The target is a Ribosomal_S9 domain-containing protein from Gongylonema pulchrum, possibly a single domain of it: MKCSKNVLIQIPPVRLIEGTERRMAEAEVNLKATYAKVEVRDKGTGLYTVDGYGLEYFRSLQAREIFMTPLIVTDLLGEVDIIGNITDGPGGASVIPRIIRQGASLCIAALFPEHFDKLRLAGLLTHDPRTRERCKINQKGARAKWICS

The starting design is a 67-residue minibinder with three helices: DDPLDAESAALYRRIGRVLSAAELRRIMAKMKRFFRARPSYSGDPERFIRRMERRLRAAIREAERRQ

This is the structural model for those sequences.
Amino acid sequence: MKCSKNVLIQIPPVRLIEGTERRMAEAEVNLKATYAKVEVRDKGTGLYTVDGYGLEYFRSLQAREIFMTPLIVTDLLGEVDIIGNITDGPGGASVIPRIIRQGASLCIAALFPEHFDKLRLAGLLTHDPRTRERCKINQKGARAKWICS
Amino acid sequence: DDPLDAESAALYRRIGRVLSAAELRRIMAKMKRFFRARPSYSGDPERFIRRMERRLRAAIREAERRQ
């Protein structure tokens, strides 16, 4: 019997930054052995950091393209701030831009639901997570009806 | 090729199916303004932007041709 994994997208909650009109969302994501926490704030100035380093952290053109993709797809470049922190794992050169991209995409989908479809169609909200994590069966509300096939 | 380059190429093809030419024009103008204000983010922002625009434009045209 083969069981199809549920491809679940965990959209983080939106919060108001205390003392401001700015909203934020924060996603915890992982890719392989690397874990990151990614925060996006609306009404930003284009602050894009990873562990306190700006976009110059990525020397590779491809890494910068990958990192910036959610901003490009949603036309939000310079309109939001992205703050990524690697919380665990080695953070290899090919992993970091991809994990931050995923976290940022989830946060943008939370802050700007009108961009959800573009982000999903561009493949920015999902990984190929062969190590399924409970398939989101603990989600409240609409119980996902996934069948093994 | 390195793995990031293949990942980038595949991603551009998908983006080309979700963006219009008008959106691309607007986005490219924003990128130019963004990197001009932040030269430390790229050693050669015009080459970086030109490369991305060429790839996105080609991907959008390919998607339109397949209609």

The site is mostly helical. Target residues L61 to V73 form its center, with R98, R101 and K118 to L124 on one side, and G46, Y48, L55 and D75 to E79 on the other. All structures and effects described here are computed predictions, not measurements.

## Candidate 1: Y41E and R51N

Together, Y41E and R51N leave the calculation essentially unchanged. The binder's loop trades a ring against target L55 for a carboxylate near the like-charged E56, and helix 3 gives up a salt bridge to target E65. Both look costly, so the contacts do not explain the tolerance. The starting design stays.

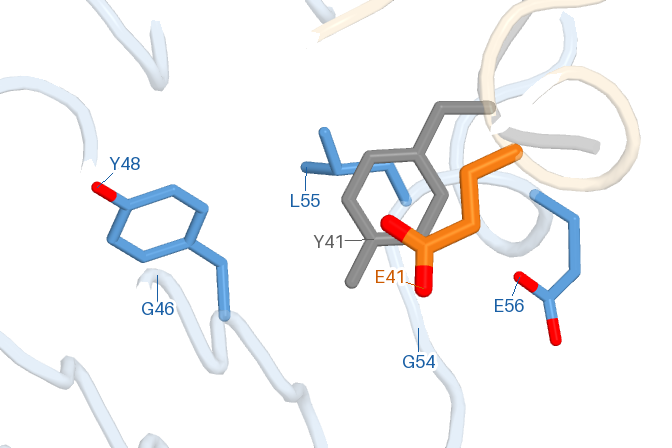
Y41E near target Y48, L55 and E56, with the old side chain gray, the new one orange and target residues blue. Dashes in these pictures mark polar contacts in a single prediction; the text follows the consensus of the predictions, so the two can differ.

## Candidate 2: F48I

F48I is computed to be neutral. The phenylalanine in helix 3 spans target L61, R64, E65 and M68, while the smaller isoleucine reaches only L61. That broad coverage appears dispensable.

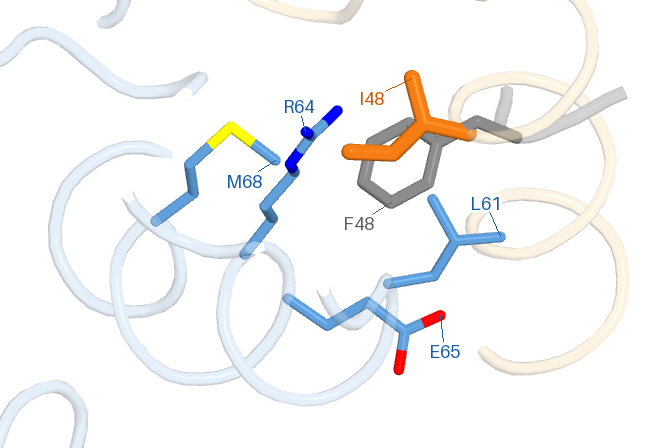
F48I with target L61, R64, E65 and M68.

## Candidate 3: V18I

The calculation is indifferent to V18I. Valine in helix 1 rests against target L121, and isoleucine extends the contact to K118 and A122. The extra methyl group fits but brings no clear gain.

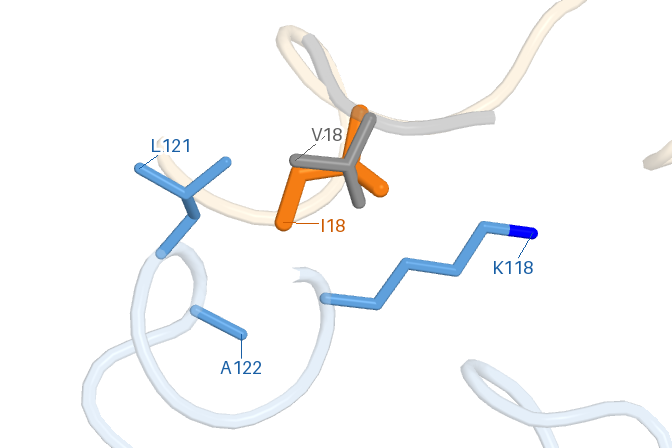
V18I with target K118, L121 and A122.

## Candidate 4: Y12F

Y12F is favored by the calculation and becomes the best design so far. The ring in helix 1 still lies against target E65 but no longer hydrogen-bonds to it. One possible reason is that E65 has other polar partners on the binder, so the hydroxyl may not repay the cost of shedding its water.

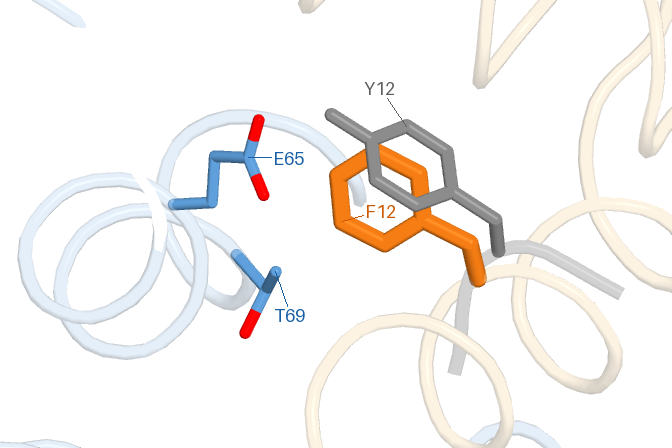
Y12F with target E65 and T69.

## Candidate 5: R14F and M52H

The pair R14F and M52H is computed to be unfavorable and is dropped. In helix 1, phenylalanine touches target L121 and A122 but cannot make arginine's hydrogen bond to the A122 backbone. In helix 3, histidine stays against target E65 but loses methionine's contact with I72. Binder I15 and M31 also lose touch with target T69 and I72, respectively. Looser central packing may be the cause, though neither mutation can be singled out.

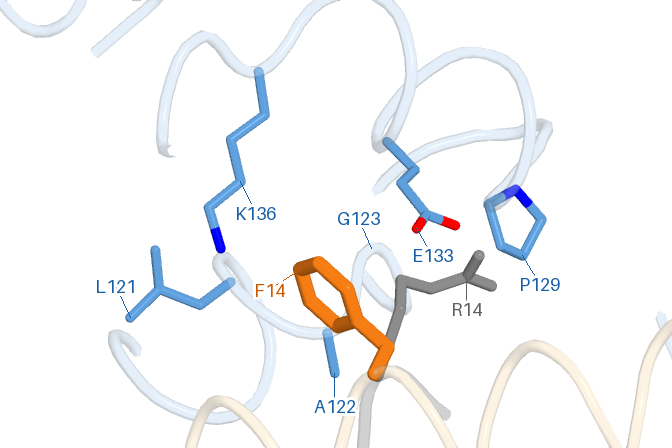
R14F with target L121, A122, G123 and P129.

## Candidate 6: D2S and L11M

D2S with L11M makes no appreciable difference to the calculation. Neither residue at binder position 2 holds a steady contact. In helix 1, methionine keeps leucine's contacts with target T69 and R101 and exchanges L124 for I66, apparently an even trade between nonpolar side chains.

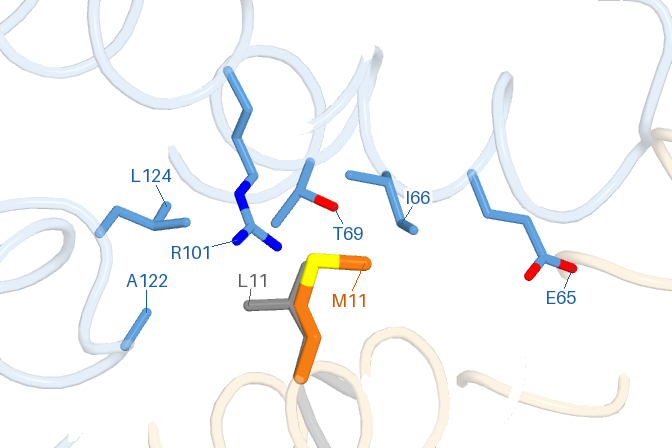
L11M with target I66, T69, R101 and L124.

## Candidate 7: R13L

R13L is neither favored nor disfavored. This helix 1 position has no lasting contact with the target as arginine or leucine, which probably explains why its charge can go.

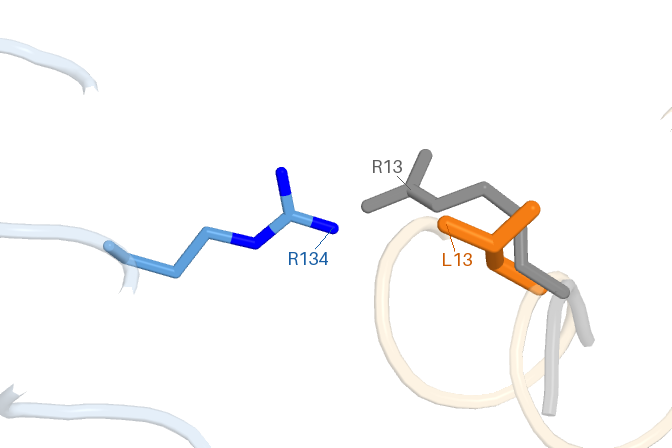
R13L with target R134.

## Candidate 8: F12L

F12L comes out level with the best design so far, and F12 stays. Phenylalanine lies against target E65, whereas leucine only grazes E65 and T69. The earlier gain therefore seems to owe more to losing the hydroxyl than to the way the ring packs.

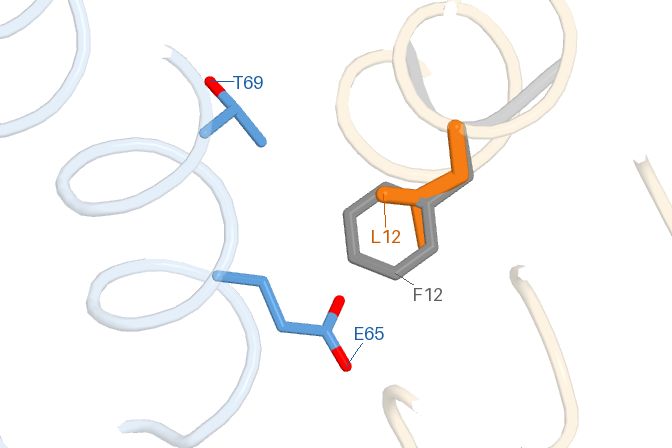
F12L with target E65 and T69.

## Candidate 9: V18K

The calculation strongly disfavors V18K, and valine is kept. Valine's contact with target L121 disappears, and lysine finds no steady partner. Binder R14 also leaves target A122, and binder E23 loses its salt bridge to target K118. Since isoleucine is tolerated here, the likely problem is a positive charge brought to a nonpolar patch beside K118.

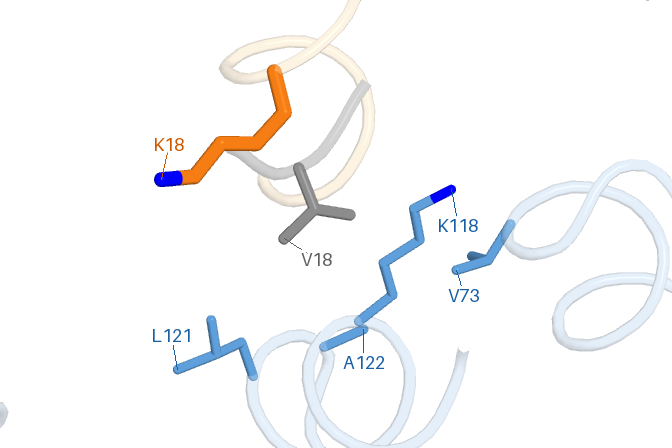
V18K with target V73, K118, L121 and A122.

## Candidate 10: A6Y

A6Y is computed to have little effect. Neither alanine nor the much larger tyrosine engages the target steadily from this point on helix 1, so the added bulk seems to go unused.

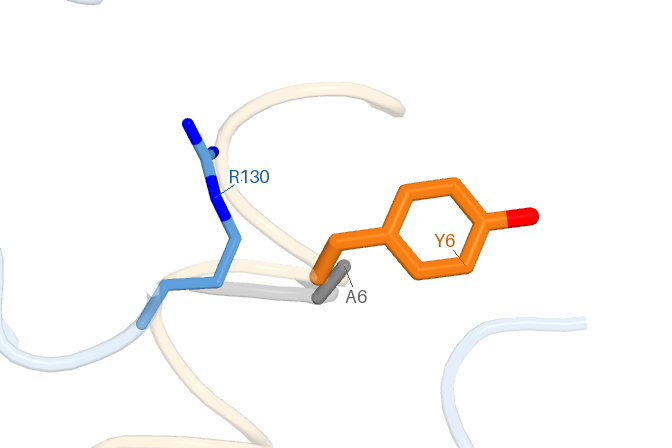
A6Y with target R130.

## Candidate 11: Y41F and R47Q

Combining Y41F and R47Q gives a neutral result. The loop's ring stays on target L55 but loses its hydrogen bonds to the backbone of G46 and Y48, while the binder backbone gains bonds to target R64, perhaps in compensation. In helix 3, arginine only brushes target L61 and glutamine makes no steady contact.

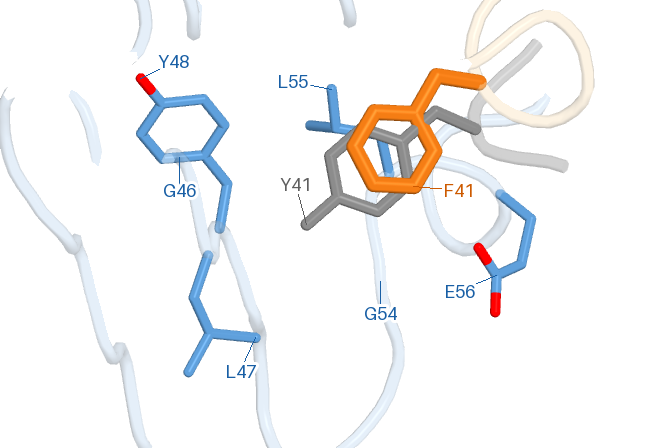
Y41F with target G46, Y48 and L55.

## Candidate 12: R14K

The calculation treats R14K as an even exchange. Lysine keeps the contact with target A122 but loses both the hydrogen bond to its backbone and the contact with P129. Losing that bond is thus unlikely by itself to account for candidate 5.

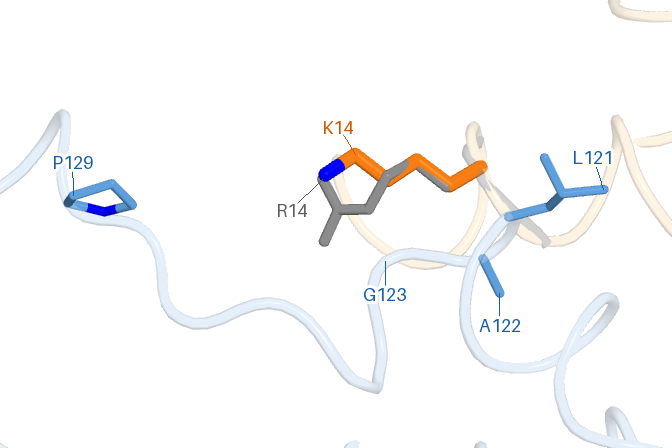
R14K with target L121, A122 and P129.

## Candidate 13: E23R

E23R is computed to be neutral. The charge reversal in helix 2 breaks the salt bridge to target K118 and puts like charges close together, but arginine hydrogen-bonds to the backbone of target V73. These effects may cancel.

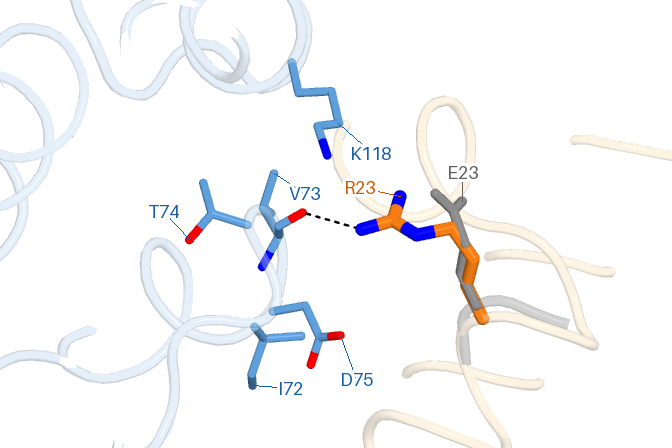
E23R with target V73, D75 and K118.

## Candidate 14: S8Y

S8Y leaves the prediction about where it was. Like serine, tyrosine in helix 1 hydrogen-bonds to target E65 and touches I66, and it also lies against Q62 and E65. Binder D5, E7 and F12 lose packing against those same residues, so the ring seems mainly to displace its neighbors.

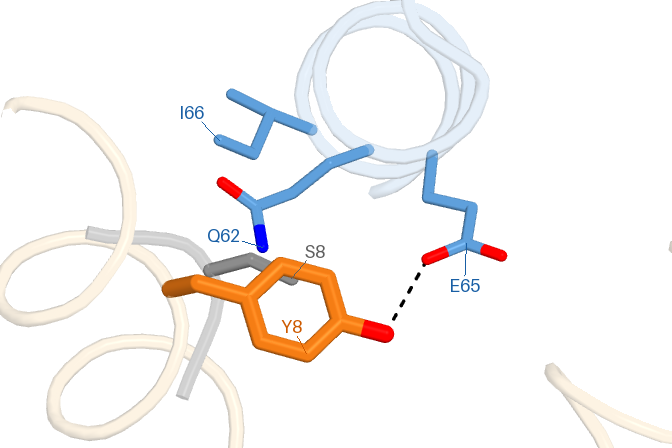
S8Y with target Q62, E65 and I66.

## Candidate 15: D1E

No real change is computed for D1E. The binder's first residue remains acidic and has no steady target contact in either form.

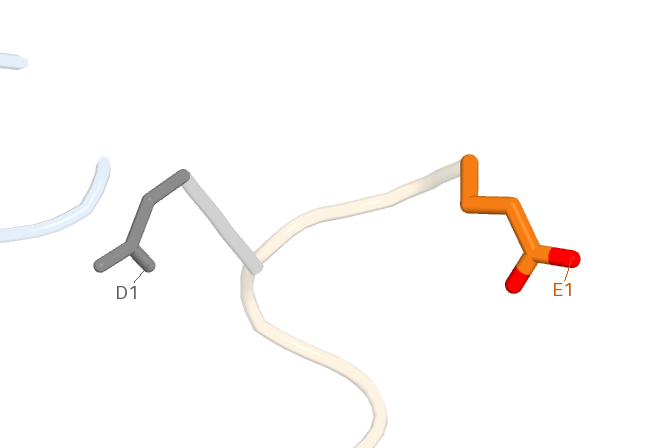
D1E, with the old binder laid onto the new pose and no target residue close enough to draw.

## Candidate 16: S40A

S40A is neutral in the calculation. Serine and alanine in this loop both only skim target E56, so the hydroxyl appears to contribute little.

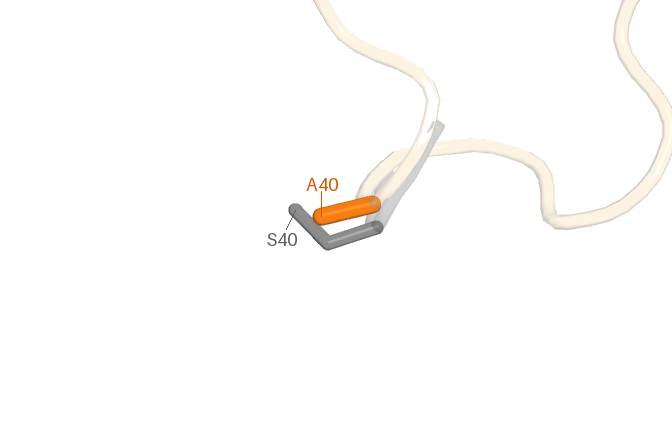
S40A, with no target residue close enough to draw.

## Candidate 17: K30R

The calculation has no clear preference between K30R and the best design so far. Both side chains reach from helix 2 to form salt bridges with target D75 and E79. Arginine adds packing and moves a backbone hydrogen bond from target D75 to L77, but either positive residue seems to suit this acidic loop.

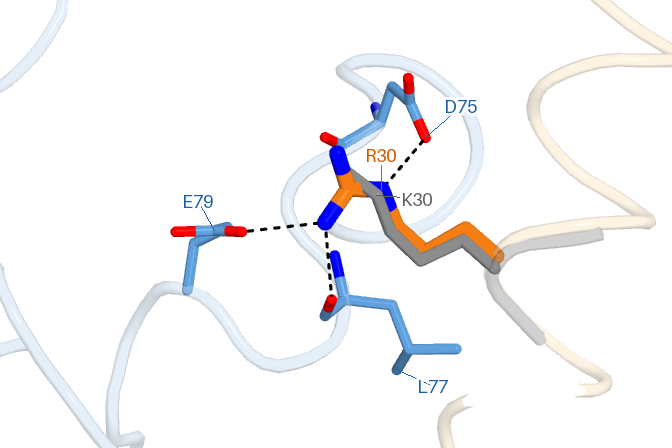
K30R with target D75, L77 and E79.

## Candidate 18: L11Q

L11Q is strongly favored by the calculation and is carried forward alongside F12. Leucine sits against target T69, R101 and L124. Glutamine keeps the T69 and L124 contacts while hydrogen-bonding to R101 and the A122 backbone. Binder R14 shifts its bond from that backbone to target L121, and binder E7 gains a salt bridge to target R98. The amide probably succeeds by satisfying polar groups that leucine and methionine can only cover.

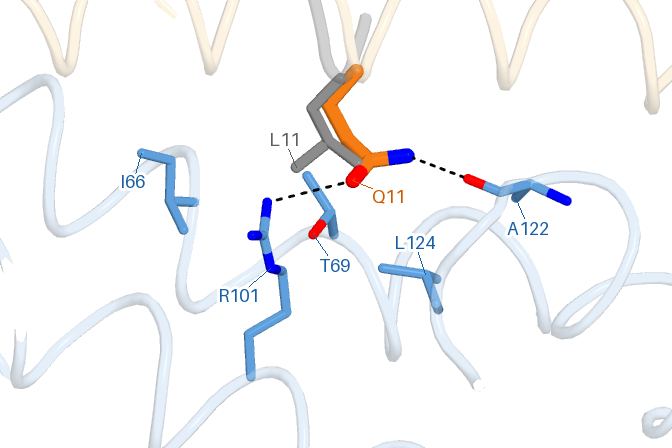
L11Q with target T69, R101, A122 and L124.

## Candidate 19: D5E and P45T

D5E and P45T together are computed to be favorable, and both are kept. In helix 1, aspartate touches target Q62 but has lost its hydrogen bond to it since L11Q, and the longer glutamate restores that bond. Position 45 has no steady target contact before or after, though replacing proline could affect helix 3. The credit cannot be divided between them.

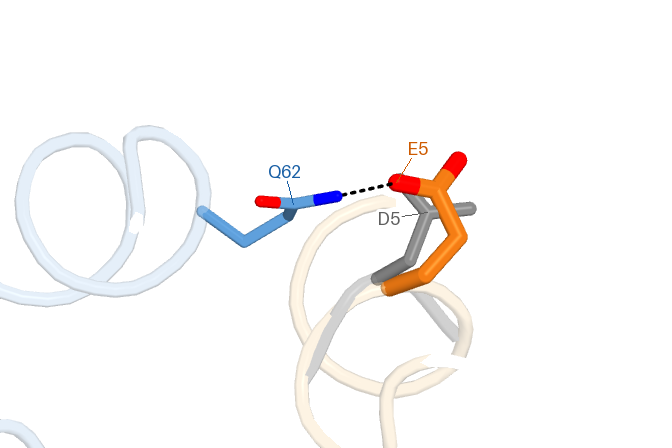
D5E with target Q62.

## The resulting design

The best design overall carries D5E, L11Q, Y12F and P45T: DDPLEAESAAQFRRIGRVLSAAELRRIMAKMKRFFRARPSYSGDTERFIRRMERRLRAAIREAERRQ

It is strongly favored over the start, and its interface is predicted with confidence.

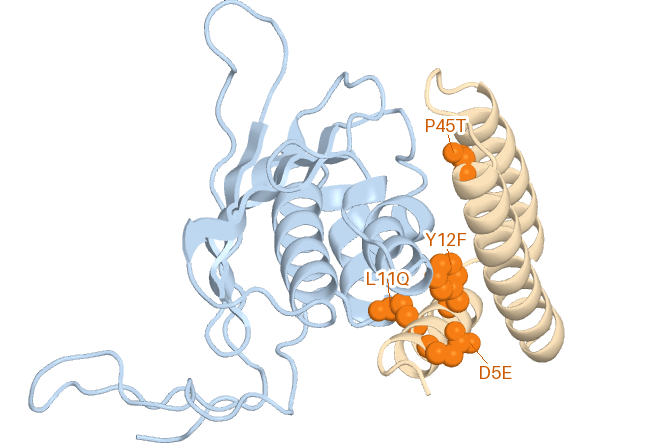
The final complex, with the target pale blue, the binder pale orange and side chains that differ from the start as orange spheres.

## What the predictions favor

The clearest preferences lie on binder helix 1. The predictions favor glutamine at 11, bonding to target R101 and the A122 backbone, and a nonpolar residue such as phenylalanine or leucine at 12, beside target E65. Position 18 suits valine or isoleucine against target L121. Glutamate at 5, reaching target Q62, is favored when paired with threonine at 45.

In the modelled interface, binder I15, I27, M31, F34, F35 and M52 cover a largely nonpolar strip formed by target M68, T69, I72, V73 and L77, though only M52 among them is varied. Complementary charges surround it: binder E7 meets target R98 and R101, lysine or arginine at 30 meets target D75 and E79, and binder R51 and R55 meet target E65.

The predictions argue against lysine at binder position 18, the R14F and M52H combination and, less strongly, tyrosine at 12. They offer little reward for added bulk alone, or for changes at peripheral binder positions such as 1, 6, 13 and 40.